# Reshaping a Minibinder Against Glutathione Transferase

The target is a glutathione transferase from flowering plants (Mesangiospermae).

Target sequence: MLSPAVMRVMACLNEKELKCQFVPVDMRAGEHKKEPFISLNPFGQVPAFEDDNLKLFESRVITSYIANQYEEEGTNLVINGKGKQMASFALCMEVDAHQFDPLASKLAFELVINAYMGMTTDETVVKETKAKFAKVLDVYKARLFGSKYLAGVNFNRSFFQ

Starting binder sequence: HFHDHFHLRPNHPIEDEEEQRKISHEYTLMYYIMQFAIISAVGGEENKEELKDLLKRAEKYAGLVDNPKLKALLKKLVEASQ

Computed backbone of the complex, before any changes:
């Protein structure tokens, strides 16, 4: 199954050029709902990640860890600091996960995944989702007036610069 | 085959390294295509620099994959964005 969340992690690993083994998970056989996989993600969803004895899930948690733990490897993907900068970054991550991601996922599915799989794009869904995304973006820009350079609306730049 | 579990810095050599690299490049290309498509669909002058950067990243990985379908999809999306 094509998963934007898995693709996010793979893109991050490529930009960081880190040694990583990709381990297959047979979702058709339900491997993601059984041991040993559920010891990595008890919610039975992909992706899952481990670094030594650390086990993580949620793609943005995984990419944030990689960016910060391996800041000096490959492309530097860290955009954080202390105090107010860290608070602003944390706000952007929460807004991304809760406000942008559900809409971005629908657009990616209709515009790219469906087209790639030879399926029909639902133009009504695209039009409606586009409008909602633009509205969230407007609210974000209004609240974070200088954000195009500091906190940013670009939730992908922090991991792929 | 779906590569959905990531084991960073394993204590063994990477298994099927060449095949894994090919899959990684294809997924990364698709990720940048998705980002490009989303930002292009939203539009606006303020996003032009981001679109340019996303296209540059996508073209890098398009040069690394042997997948005419993905390359054609990228070309179509770029043409639609102009």
């Amino acid at each position: 199954m094509l998963s934007p969340a898995v693709m996010r992690v793979m893109a991050c690993l490529n930009e960081k050029e880190l040694k990583c083994q990709f381990v297959p998970v047979d979702m058709r056989a339900g491997e993601h709902k059984k041991e040993p996989f559920i010891s990595l993600n008890p919610f039975g969803q992909v992706p899952a990640f481990e670094d030594d004895n650390l086990k993580l899930f949620e793609s943005r948690v995984i990419t944030s860890y990689i960016a910060n733990q391996y800041e000096e490897e490959g492309t530097n993907l860290v955009i954080n600091g202390k105090g107010k900068q860290m608070a602003s970054f944390a706000l952007c991550m929460e807004v991304d996960a809760h406000q942008f991601d559900p809409l971005a996922s629908k657009l990616a599915f209709e515009l790219v995944i469906n087209a790639y799989m030879g399926m029909t794009t639902d133009e009504t869904v695209v039009k409606e989702t586009k409008a909602k995304f633009a509205k969230v973006l407007d609210v974000y820009k209004a609240r974070l007036f200088g954000s195009k350079y500091l906190a940013g609306v670009n939730f992908n730049r922090s991991f792929f610069q | 085959h779906f590569h959905d579990h990531f084991h960073l810095r394993p204590n063994h050599p990477i298994e099927d390294e060449e095949e894994q690299r090919k899959i990684s490049h294809e997924y990364t290309l698709m990720y940048y295509i998705m980002q490009f498509a989303i930002i292009s669909a939203v539009g606006g002058e303020e996003n032009k620099e981001e679109l340019k950067d996303l296209l540059k990243r996508a073209e890098k990985y398009a040069g690394l994959v042997d997948n005419p379908k993905l390359k054609a999809l990228l070309k179509k999306l770029v043409e639609a964005s102009q």

All structures here are computed models, and whether an edit helps, hurts or leaves binding unchanged is likewise a computed judgment, not a measurement.

## F to L at position 6, S to D at position 24

The first variant changes F to L at position 6, in the binder's strand, and S to D at position 24, early in its first helix. It is predicted to bind about as well as the starting design, which stays the working design.

F6 sits among the target's V6, V9, M10, L13, C20, F22 and P47, and its backbone pairs with A48 and E50. In the variant the pose shifts: L6 lies against the target's V6, V25, M27 and V46 and keeps only the A48 pairing. S24 hydrogen-bonds to the target's N14 through both backbone and side chain. D24 still touches N14 and F22 but makes neither bond. Leucine is smaller than phenylalanine but also apolar, which may be why it still finds greasy neighbors.

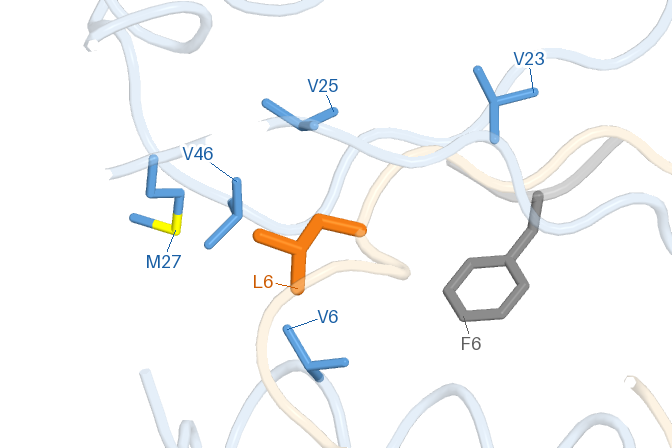
F to L at position 6, with the old side chain in gray, the new one in orange and the target's V6, V23, V25, M27 and V46 in blue. Each close-up shows one of several predicted models, with close polar atoms joined by dashes; the text goes by what most predictions agree on, which may be fewer bonds.

## Y to W at position 27, A to R at position 37

Both edits fall on the binder's first helix: Y to W at position 27 and A to R at position 37. The prediction again sees little difference, and the working design is kept.

Y27 rests on the target's L2, V6, M7 and M10, and W27 touches the same four residues. One large aromatic ring replaces another, a plausible reason for the small effect. At position 37, alanine touches the target's L111, while the longer arginine reaches V112 as well. Elsewhere, the binder's R57 gains a salt bridge with the target's E15.

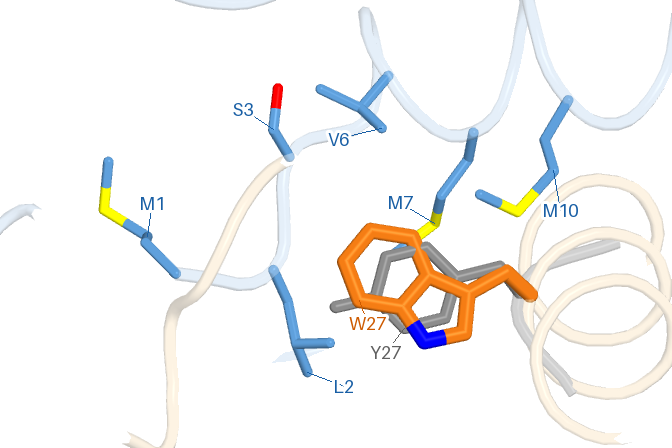
Y to W at position 27, beside the target's M1, L2, S3, V6, M7 and M10.

## H to N at position 3, Y to D at position 27

This variant changes H to N at position 3, in the loop before the strand, and Y to D at position 27. It is predicted to improve binding and becomes the working design, so N3 and D27 are carried forward.

H3 packs against the target's F22; N3 instead uses its side chain to hydrogen-bond to the backbone of M1. Y27 touches four target residues, whereas the smaller, charged D27 touches only M7 and M10. The pose shifts too. The binder's F2 gives up M1 and its backbone pairing with V25, and settles against the target's L2, M7 and Y116.

The new bond from N3 may contribute, but the loss of contact at position 27 does not explain a gain, and the two edits are not separated.

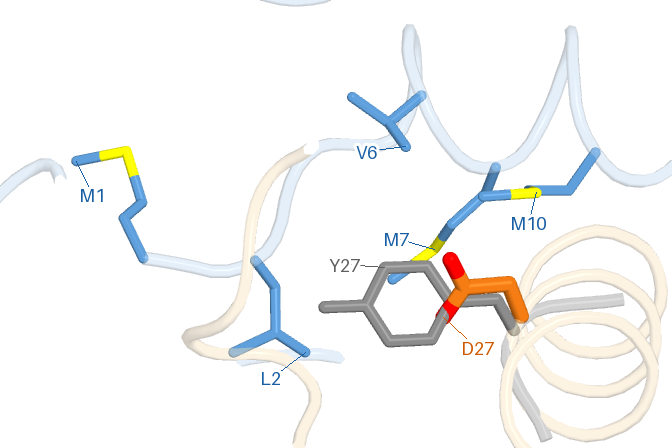
Y to D at position 27, beside the target's M1, L2, V6, M7 and M10.

## E to Q at position 17, N to V at position 47, L to N at position 73

Three edits, one on each binder helix, come together: E to Q at position 17, N to V at position 47 and L to N at position 73. This variant falls far behind in the prediction, and the working design stands.

E17 forms a salt bridge with the target's K19, which the neutral Q17 does not replace. N47 hydrogen-bonds to the target's K141, and V47 has no steady contact. L73 packs against the target's Y116, while N73 instead hydrogen-bonds to the backbone of V112. The binder's F2 also loses L2, M7 and Y116.

Losing polar partners for both K19 and K141 probably contributes, though the share of each edit is unknown.

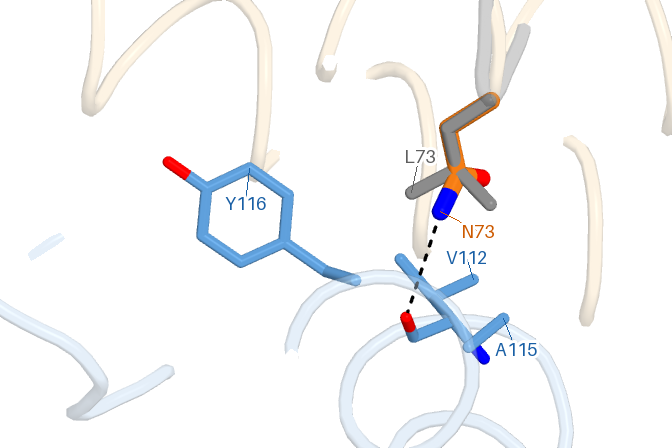
L to N at position 73, beside the target's V112, A115 and Y116.

## S, M and I to Y at positions 24, 30 and 38

Here three positions along the first helix all become tyrosine: S to Y at position 24, M to Y at position 30 and I to Y at position 38. The variant is predicted to impair binding, and it is set aside.

Locally, the contacts grow. Y24 keeps a backbone hydrogen bond to the target's N14, adds a side-chain bond to the backbone of L18, and touches M10, L13, N14 and F22. Y30 adds V112 to the M7 and Y116 that M30 already meets. Y38 adds F100 to A104, L107 and F133.

The losses lie elsewhere: F2 leaves M7 and Y116, and N3 drops its bond to the backbone of M1. Three bulky rings on one helix may be hard to seat without disturbing the rest.

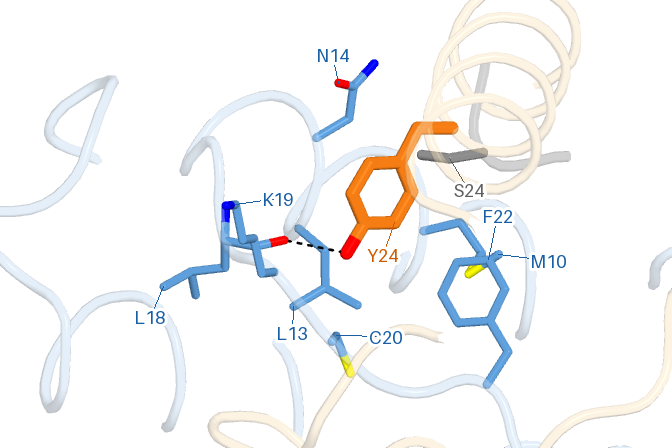
S to Y at position 24, beside the target's M10, L13, N14, L18, K19, C20 and F22.

## L to F at position 8, D to Y at position 27, M to F at position 34

This variant changes L to F at position 8 in the strand, returns position 27 from D to Y, and changes M to F at position 34 on the first helix. It is predicted to match the working design, which does not change.

L8 touches the target's V9, F22 and F49. F8 keeps these and adds M10, L13, C20 and P47, with the same backbone pairing to A48 and E50. Y27 regains V6 alongside M7 and M10. F34 meets the same residues as M34: P4, M7, A108, V112 and I113.

The binder's H7 loses its contacts with the target's E50, which may offset some of the added packing.

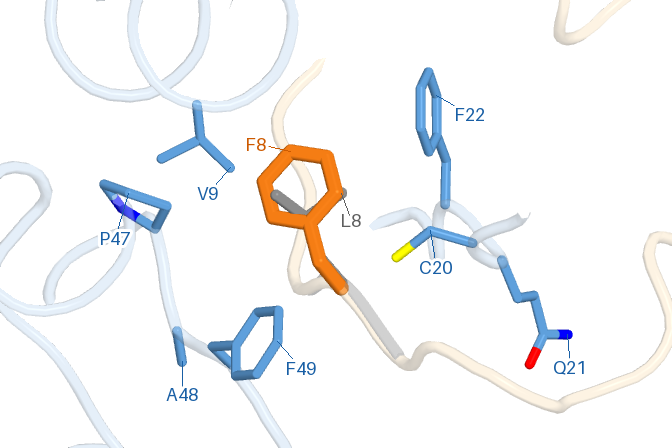
L to F at position 8, beside the target's V9, C20, Q21, F22, P47, A48 and F49.

## F to V at position 6, Q to L at position 20, Q to I at position 35

The edits are F to V at position 6 in the strand, with Q to L at position 20 and Q to I at position 35 on the first helix. Together they are predicted to destabilize the complex, so none is kept.

In the working design, F6 lies against the target's M10, F22 and P24. V6 moves to V6, V25 and V46 of the target and gains backbone pairing with V23 and A48. Q20's side chain hydrogen-bonds to the backbones of C20 and F22; L20 only packs against F22. Position 35 has no steady contact until isoleucine reaches the target's F159.

The clearest loss is at position 20, where leucine's side chain cannot hydrogen-bond, but the combination does not prove that this is the cause.

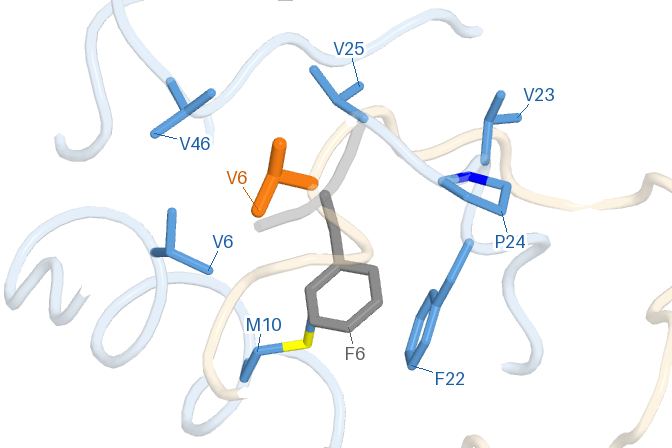
F to V at position 6, beside the target's V6, M10, F22, V23, P24, V25 and V46.

## P to A at position 10, I to L at position 14, M to F at position 30

This variant combines P to A at position 10, at the end of the strand, I to L at position 14 in the following loop, and M to F at position 30 on the first helix. Its predicted binding is much the same, and the working design remains in place.

P10 touches the target's F49, D51 and Y70. A10 loses Y70 but gains backbone pairing with E50. L14 adds K19 to the C20 contact made by I14. F30 keeps M7 and Y116 and adds L2 and V112. Against these gains, N3 loses its bond to the backbone of M1 and F2 loses Y116. All three replacements are apolar, like the residues they replace, which may help explain the modest effect.

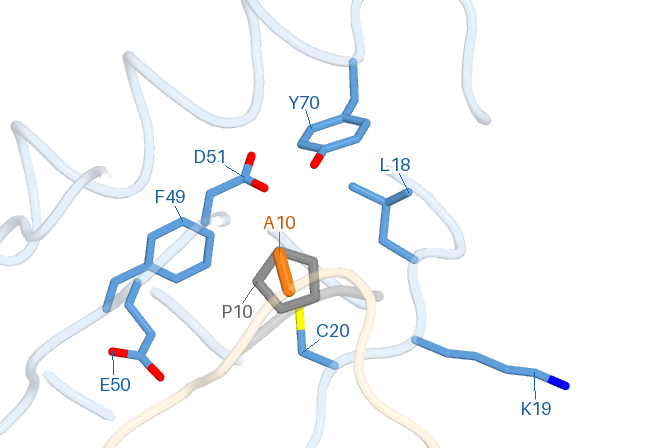
P to A at position 10, beside the target's L18, K19, C20, F49, E50, D51 and Y70.

## A to V at position 37, E to D at position 46

The edits are A to V at position 37 on the first helix and E to D at position 46 on the second. The variant comes out behind in the prediction, and the working design is retained.

Neither local change looks harmful. V37 keeps the target's L111 and adds V112. E46 sits near the like-charged D138 of the target, whereas D46 forms a salt bridge with K141. Farther away, N3 loses its bond to the backbone of M1, H5 loses M1, and I38 trades L107 for A108. The contacts do not settle why the result is worse.

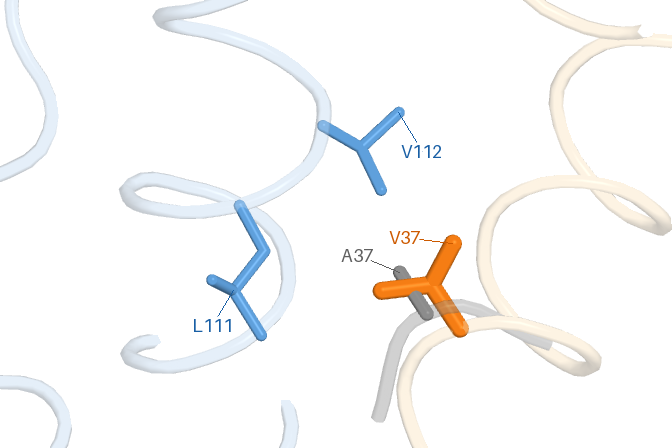
A to V at position 37, beside the target's L111 and V112.

## I to G at position 33, E to Q at position 50

Position 33, on the first helix, changes from I to G, and position 50, on the second, from E to Q. This pair is predicted to impair binding, and neither edit is adopted.

I33 packs against the target's V112, which G33 scarcely reaches. E50's side chain hydrogen-bonds to the backbone of the target's L150; Q50 gives that up and lies against F159. The binder's T28 also loses a bond to the backbone of M10. Glycine has no side chain to fill the space beside V112, a likely part of the loss, although the change at position 50 may matter too.

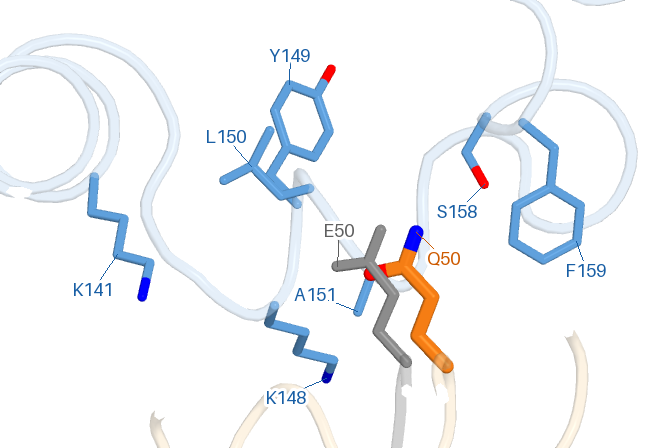
E to Q at position 50, beside the target's K141, K148, Y149, L150, A151, S158 and F159.

## L to V at position 8, R to Y at position 9, P to F at position 10

Three neighbors in the strand change at once: L to V at position 8, R to Y at position 9 and P to F at position 10. The variant is predicted to stabilize the complex. It becomes the working design, carrying V8, Y9 and F10 forward with N3 and D27.

The strand takes a new position. V8 packs against the target's C20, F22 and F49, and its backbone now pairs with Q21 and V23 instead of A48 and E50. R9 contacts Q21, V23 and E50. Y9 packs against V23, V25, F37, L40, A48 and E50, and hydrogen-bonds to E50. P10 touches F49, D51 and Y70, whereas F10 lies against M10, F22, V23 and P24 and pairs with the backbones of V23 and V25.

F6 gains L13, L18 and C20, while F2 loses L2, M7 and Y116. Tyrosine and phenylalanine offer broad apolar surfaces that plausibly suit these neighbors, but the gain belongs to the three edits jointly.

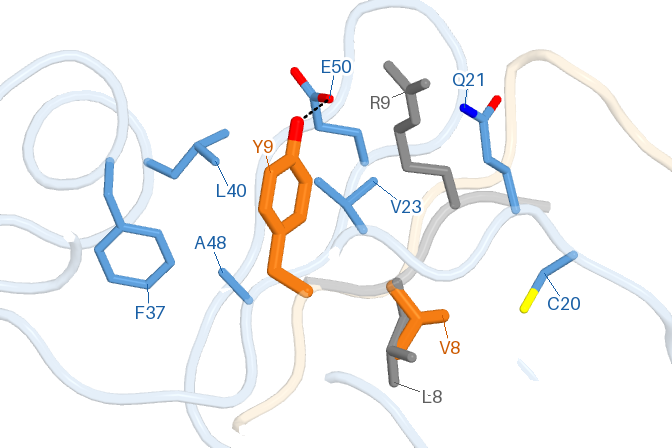
L to V at position 8 and R to Y at position 9, beside the target's C20, Q21, V23, F37, L40, A48 and E50.

## F to H at position 6, D to S at position 27, L to M at position 73

This variant changes F to H at position 6 in the strand, D to S at position 27 on the first helix and L to M at position 73 on the third. It is predicted to weaken binding, and the working design is unchanged.

F6 now lies among the target's L13, L18, C20, F49 and I66. H6 keeps C20 and F49, and turns to D51 and Y70, with a hydrogen bond to Y70. S27 still touches M7 and M10, and M73 adds A115 to Y116. Q20 and N11 lose bonds to the backbones of F22 and M1. Histidine is more polar than phenylalanine and may suit the greasy pocket less well, though the other edits could also contribute.

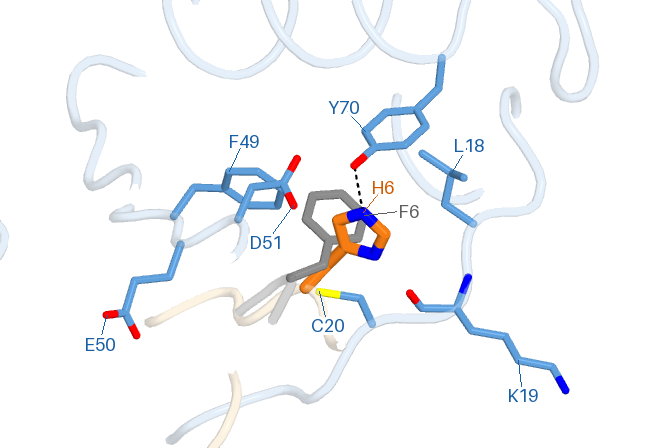
F to H at position 6, beside the target's L18, K19, C20, F49, E50, D51 and Y70.

## E to D at position 15, I to T at position 39, R to M at position 57

The edits are E to D at position 15 in the loop before the first helix, I to T at position 39 on that helix, and R to M at position 57 on the second. The variant is predicted to bind less well, and all three are dropped.

These positions begin with only marginal contacts: E15 with the target's P24, I39 with F133 and R57 with N156. D15 packs against P24 and M57 against the target's E15, while T39 has no steady contact. The binder's N47 loses its hydrogen bond to K141. That loss may matter, but the contacts do not identify a main cause.

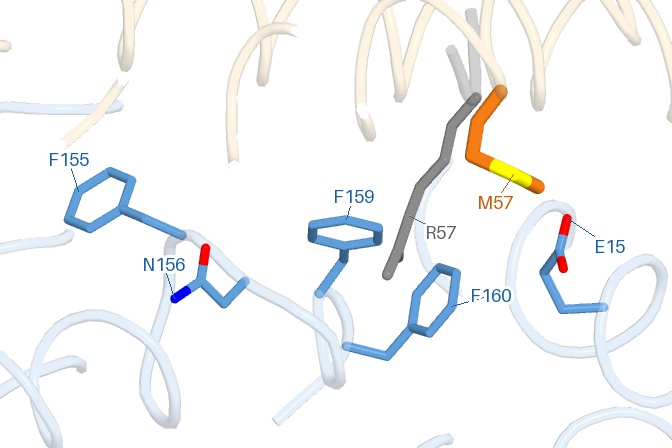
R to M at position 57, beside the target's E15, F155, N156, F159 and F160.

## F to Y at position 2, Y to F at position 9, N to H at position 47

F to Y at position 2, near the start of the chain, joins Y to F at position 9 in the strand and N to H at position 47 on the second helix. In the prediction this variant trails the working design, which continues unchanged.

Y2 packs against the target's K19 just as F2 does. F9 keeps every packing contact of Y9 and the backbone pairing with A48, but lacks the hydroxyl and loses the hydrogen bond to E50. H47 loses N47's bond to K141. The two missing polar contacts offer a reasonable explanation, without showing which counts for more.

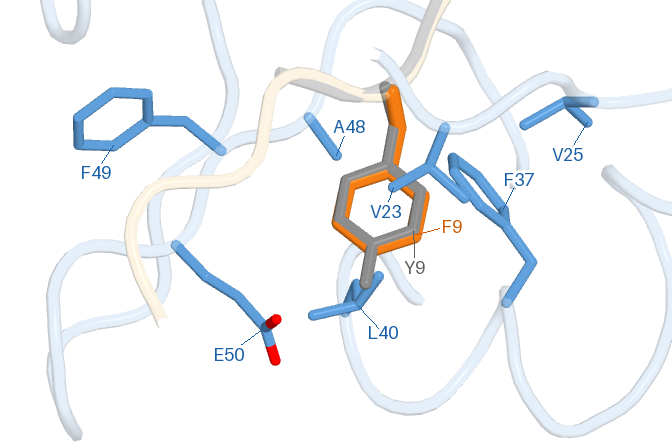
Y to F at position 9, beside the target's V23, V25, F37, L40, A48, F49 and E50.

## D to Y at position 27, M to H at position 34

Two first-helix positions change: D to Y at position 27 and M to H at position 34. The pair is predicted to destabilize the complex, and D27 and M34 stay.

Y27 gains contacts with the target's M1 and V6, keeps M7 and M10, and hydrogen-bonds to the backbone of M1. M34 packs against P4, A108 and V112; H34 loses P4 and picks up M7. Elsewhere, N11 loses its own bond to the backbone of M1. The more polar histidine may fit this largely apolar surface poorly, but the return to tyrosine cannot be ruled out as a cause.

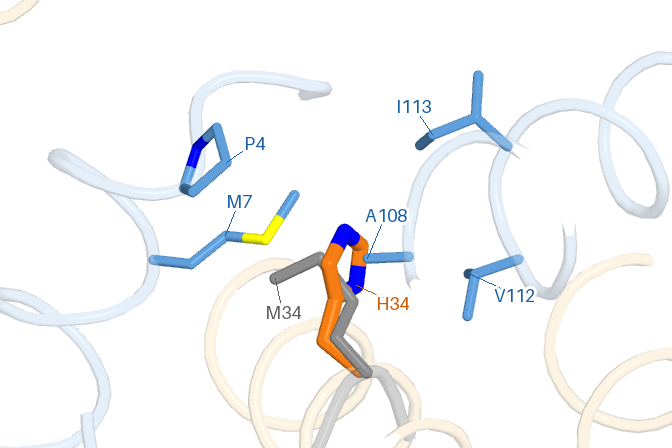
M to H at position 34, beside the target's P4, M7, A108, V112 and I113.

## E to W at position 15, Y to K at position 32, I to L at position 33

This variant changes E to W at position 15 in the loop, and Y to K at position 32 and I to L at position 33 on the first helix. Predicted binding holds about level, so the working design is not replaced.

W15 packs against the target's P24. Y32 hydrogen-bonds to the target's E15; K32 exchanges that bond for a salt bridge, a sensible match of opposite charges. L33 only grazes V112, which I33 packs against more firmly. F6 loses L13 and L18, so gains and losses may roughly cancel.

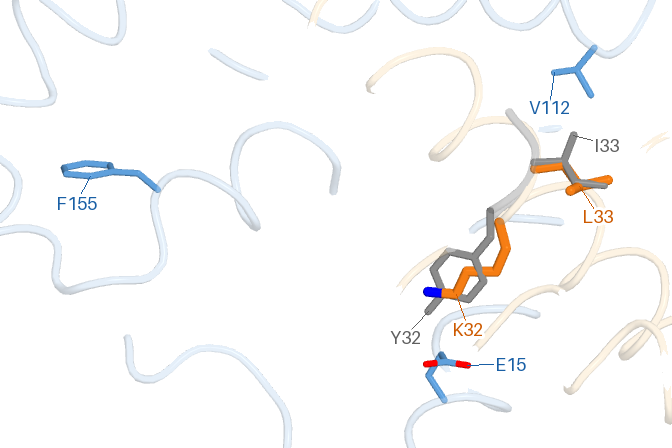
Y to K at position 32 and I to L at position 33, beside the target's E15, V112 and F155.

## V to Q at position 8, F to H at position 10

Both edits lie in the strand and make it more polar: V to Q at position 8 and F to H at position 10. The variant is predicted to impair binding, and V8 and F10 are retained.

V8 packs against the target's C20, F22 and F49 and pairs with Q21 and V23. Q8 loses F49, touches Q21 and pairs with E50 instead. F10 gives up M10, F22, V23 and P24, along with its backbone pairing to V23 and V25; H10 merely brushes E50. The pose shifts again. Loss of apolar packing is the likely problem, though the two positions are not tested apart.

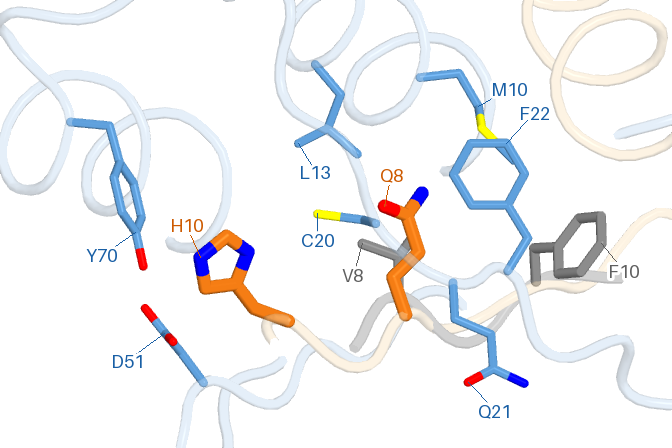
V to Q at position 8 and F to H at position 10, beside the target's M10, L13, C20, Q21, F22, D51 and Y70.

## F to M at position 6, H to M at position 12, Y to A at position 31

The edits are F to M at position 6 in the strand, H to M at position 12 in the loop after it, and Y to A at position 31 on the first helix. The prediction places this variant level with the working design, which is kept.

M6 retains the target's C20 and F49 and the backbone pairing with Q21, gains Y70, and loses L13, L18 and I66. Position 12 has only faint contacts before and after. Y31 touches M7, R8 and A11, while A31 keeps only M7. Methionine remains large and apolar, which may be why position 6 accepts it.

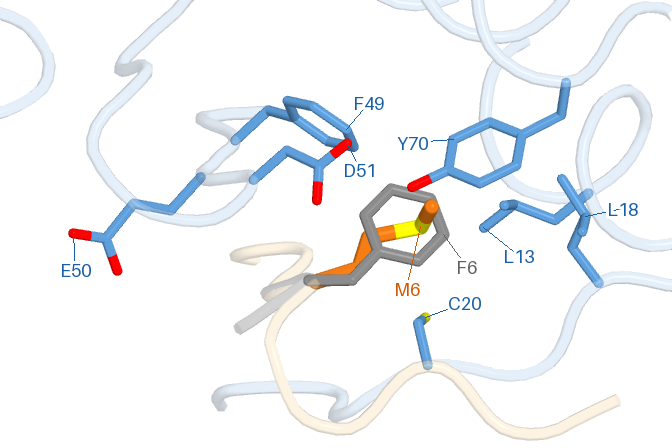
F to M at position 6, beside the target's L13, L18, C20, F49, E50, D51 and Y70.

## The final design

The best design overall is the one with N3, V8, Y9, F10 and D27, and it is predicted to bind better than the starting design.

Final binder sequence: HFNDHFHVYFNHPIEDEEEQRKISHEDTLMYYIMQFAIISAVGGEENKEELKDLLKRAEKYAGLVDNPKLKALLKKLVEASQ

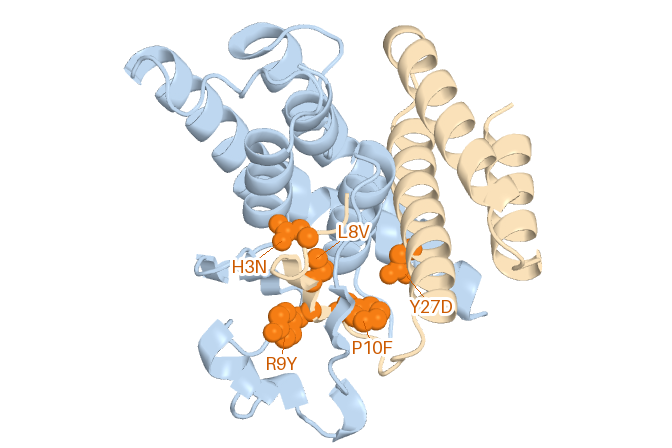
The whole final complex, with the target in pale blue, the binder in pale orange and the side chains that differ from the start as orange spheres.

## What this target wants from a binder

The predictions favor a strand that pairs with the target's backbone around Q21 to V25 and A48 to E50, while filling the apolar surface nearby. Binder position 6 favors a large apolar side chain: leucine and methionine hold level in their variants, while those with valine or histidine fall behind. Positions 8 and 10 do well with V and F, and making both polar is unfavorable. Position 9 suits tyrosine, which combines broad packing with a hydrogen bond to the target's E50.

The first helix needs mainly apolar side chains toward the target's M7, A108, V112 and F133. Position 33 appears to need a real side chain, since leucine is tolerated but the variant with glycine is not. Position 34 accepts M or F, with H doubtful. Size alone is no guide: the three added tyrosines come out behind despite new contacts. Position 27 favors D in the final design, for reasons the contacts leave unclear.

Polar partners deserve protection. Q20 reaches the target's backbone at F22, and N47 reaches K141; every variant that replaces either is predicted to be worse, though always alongside other edits. L73, against Y116, carries the same caution. What to avoid, then, is polarity in the greasy pockets, the loss of well-placed hydrogen bonds, and the assumption that more contacts mean a better predicted outcome.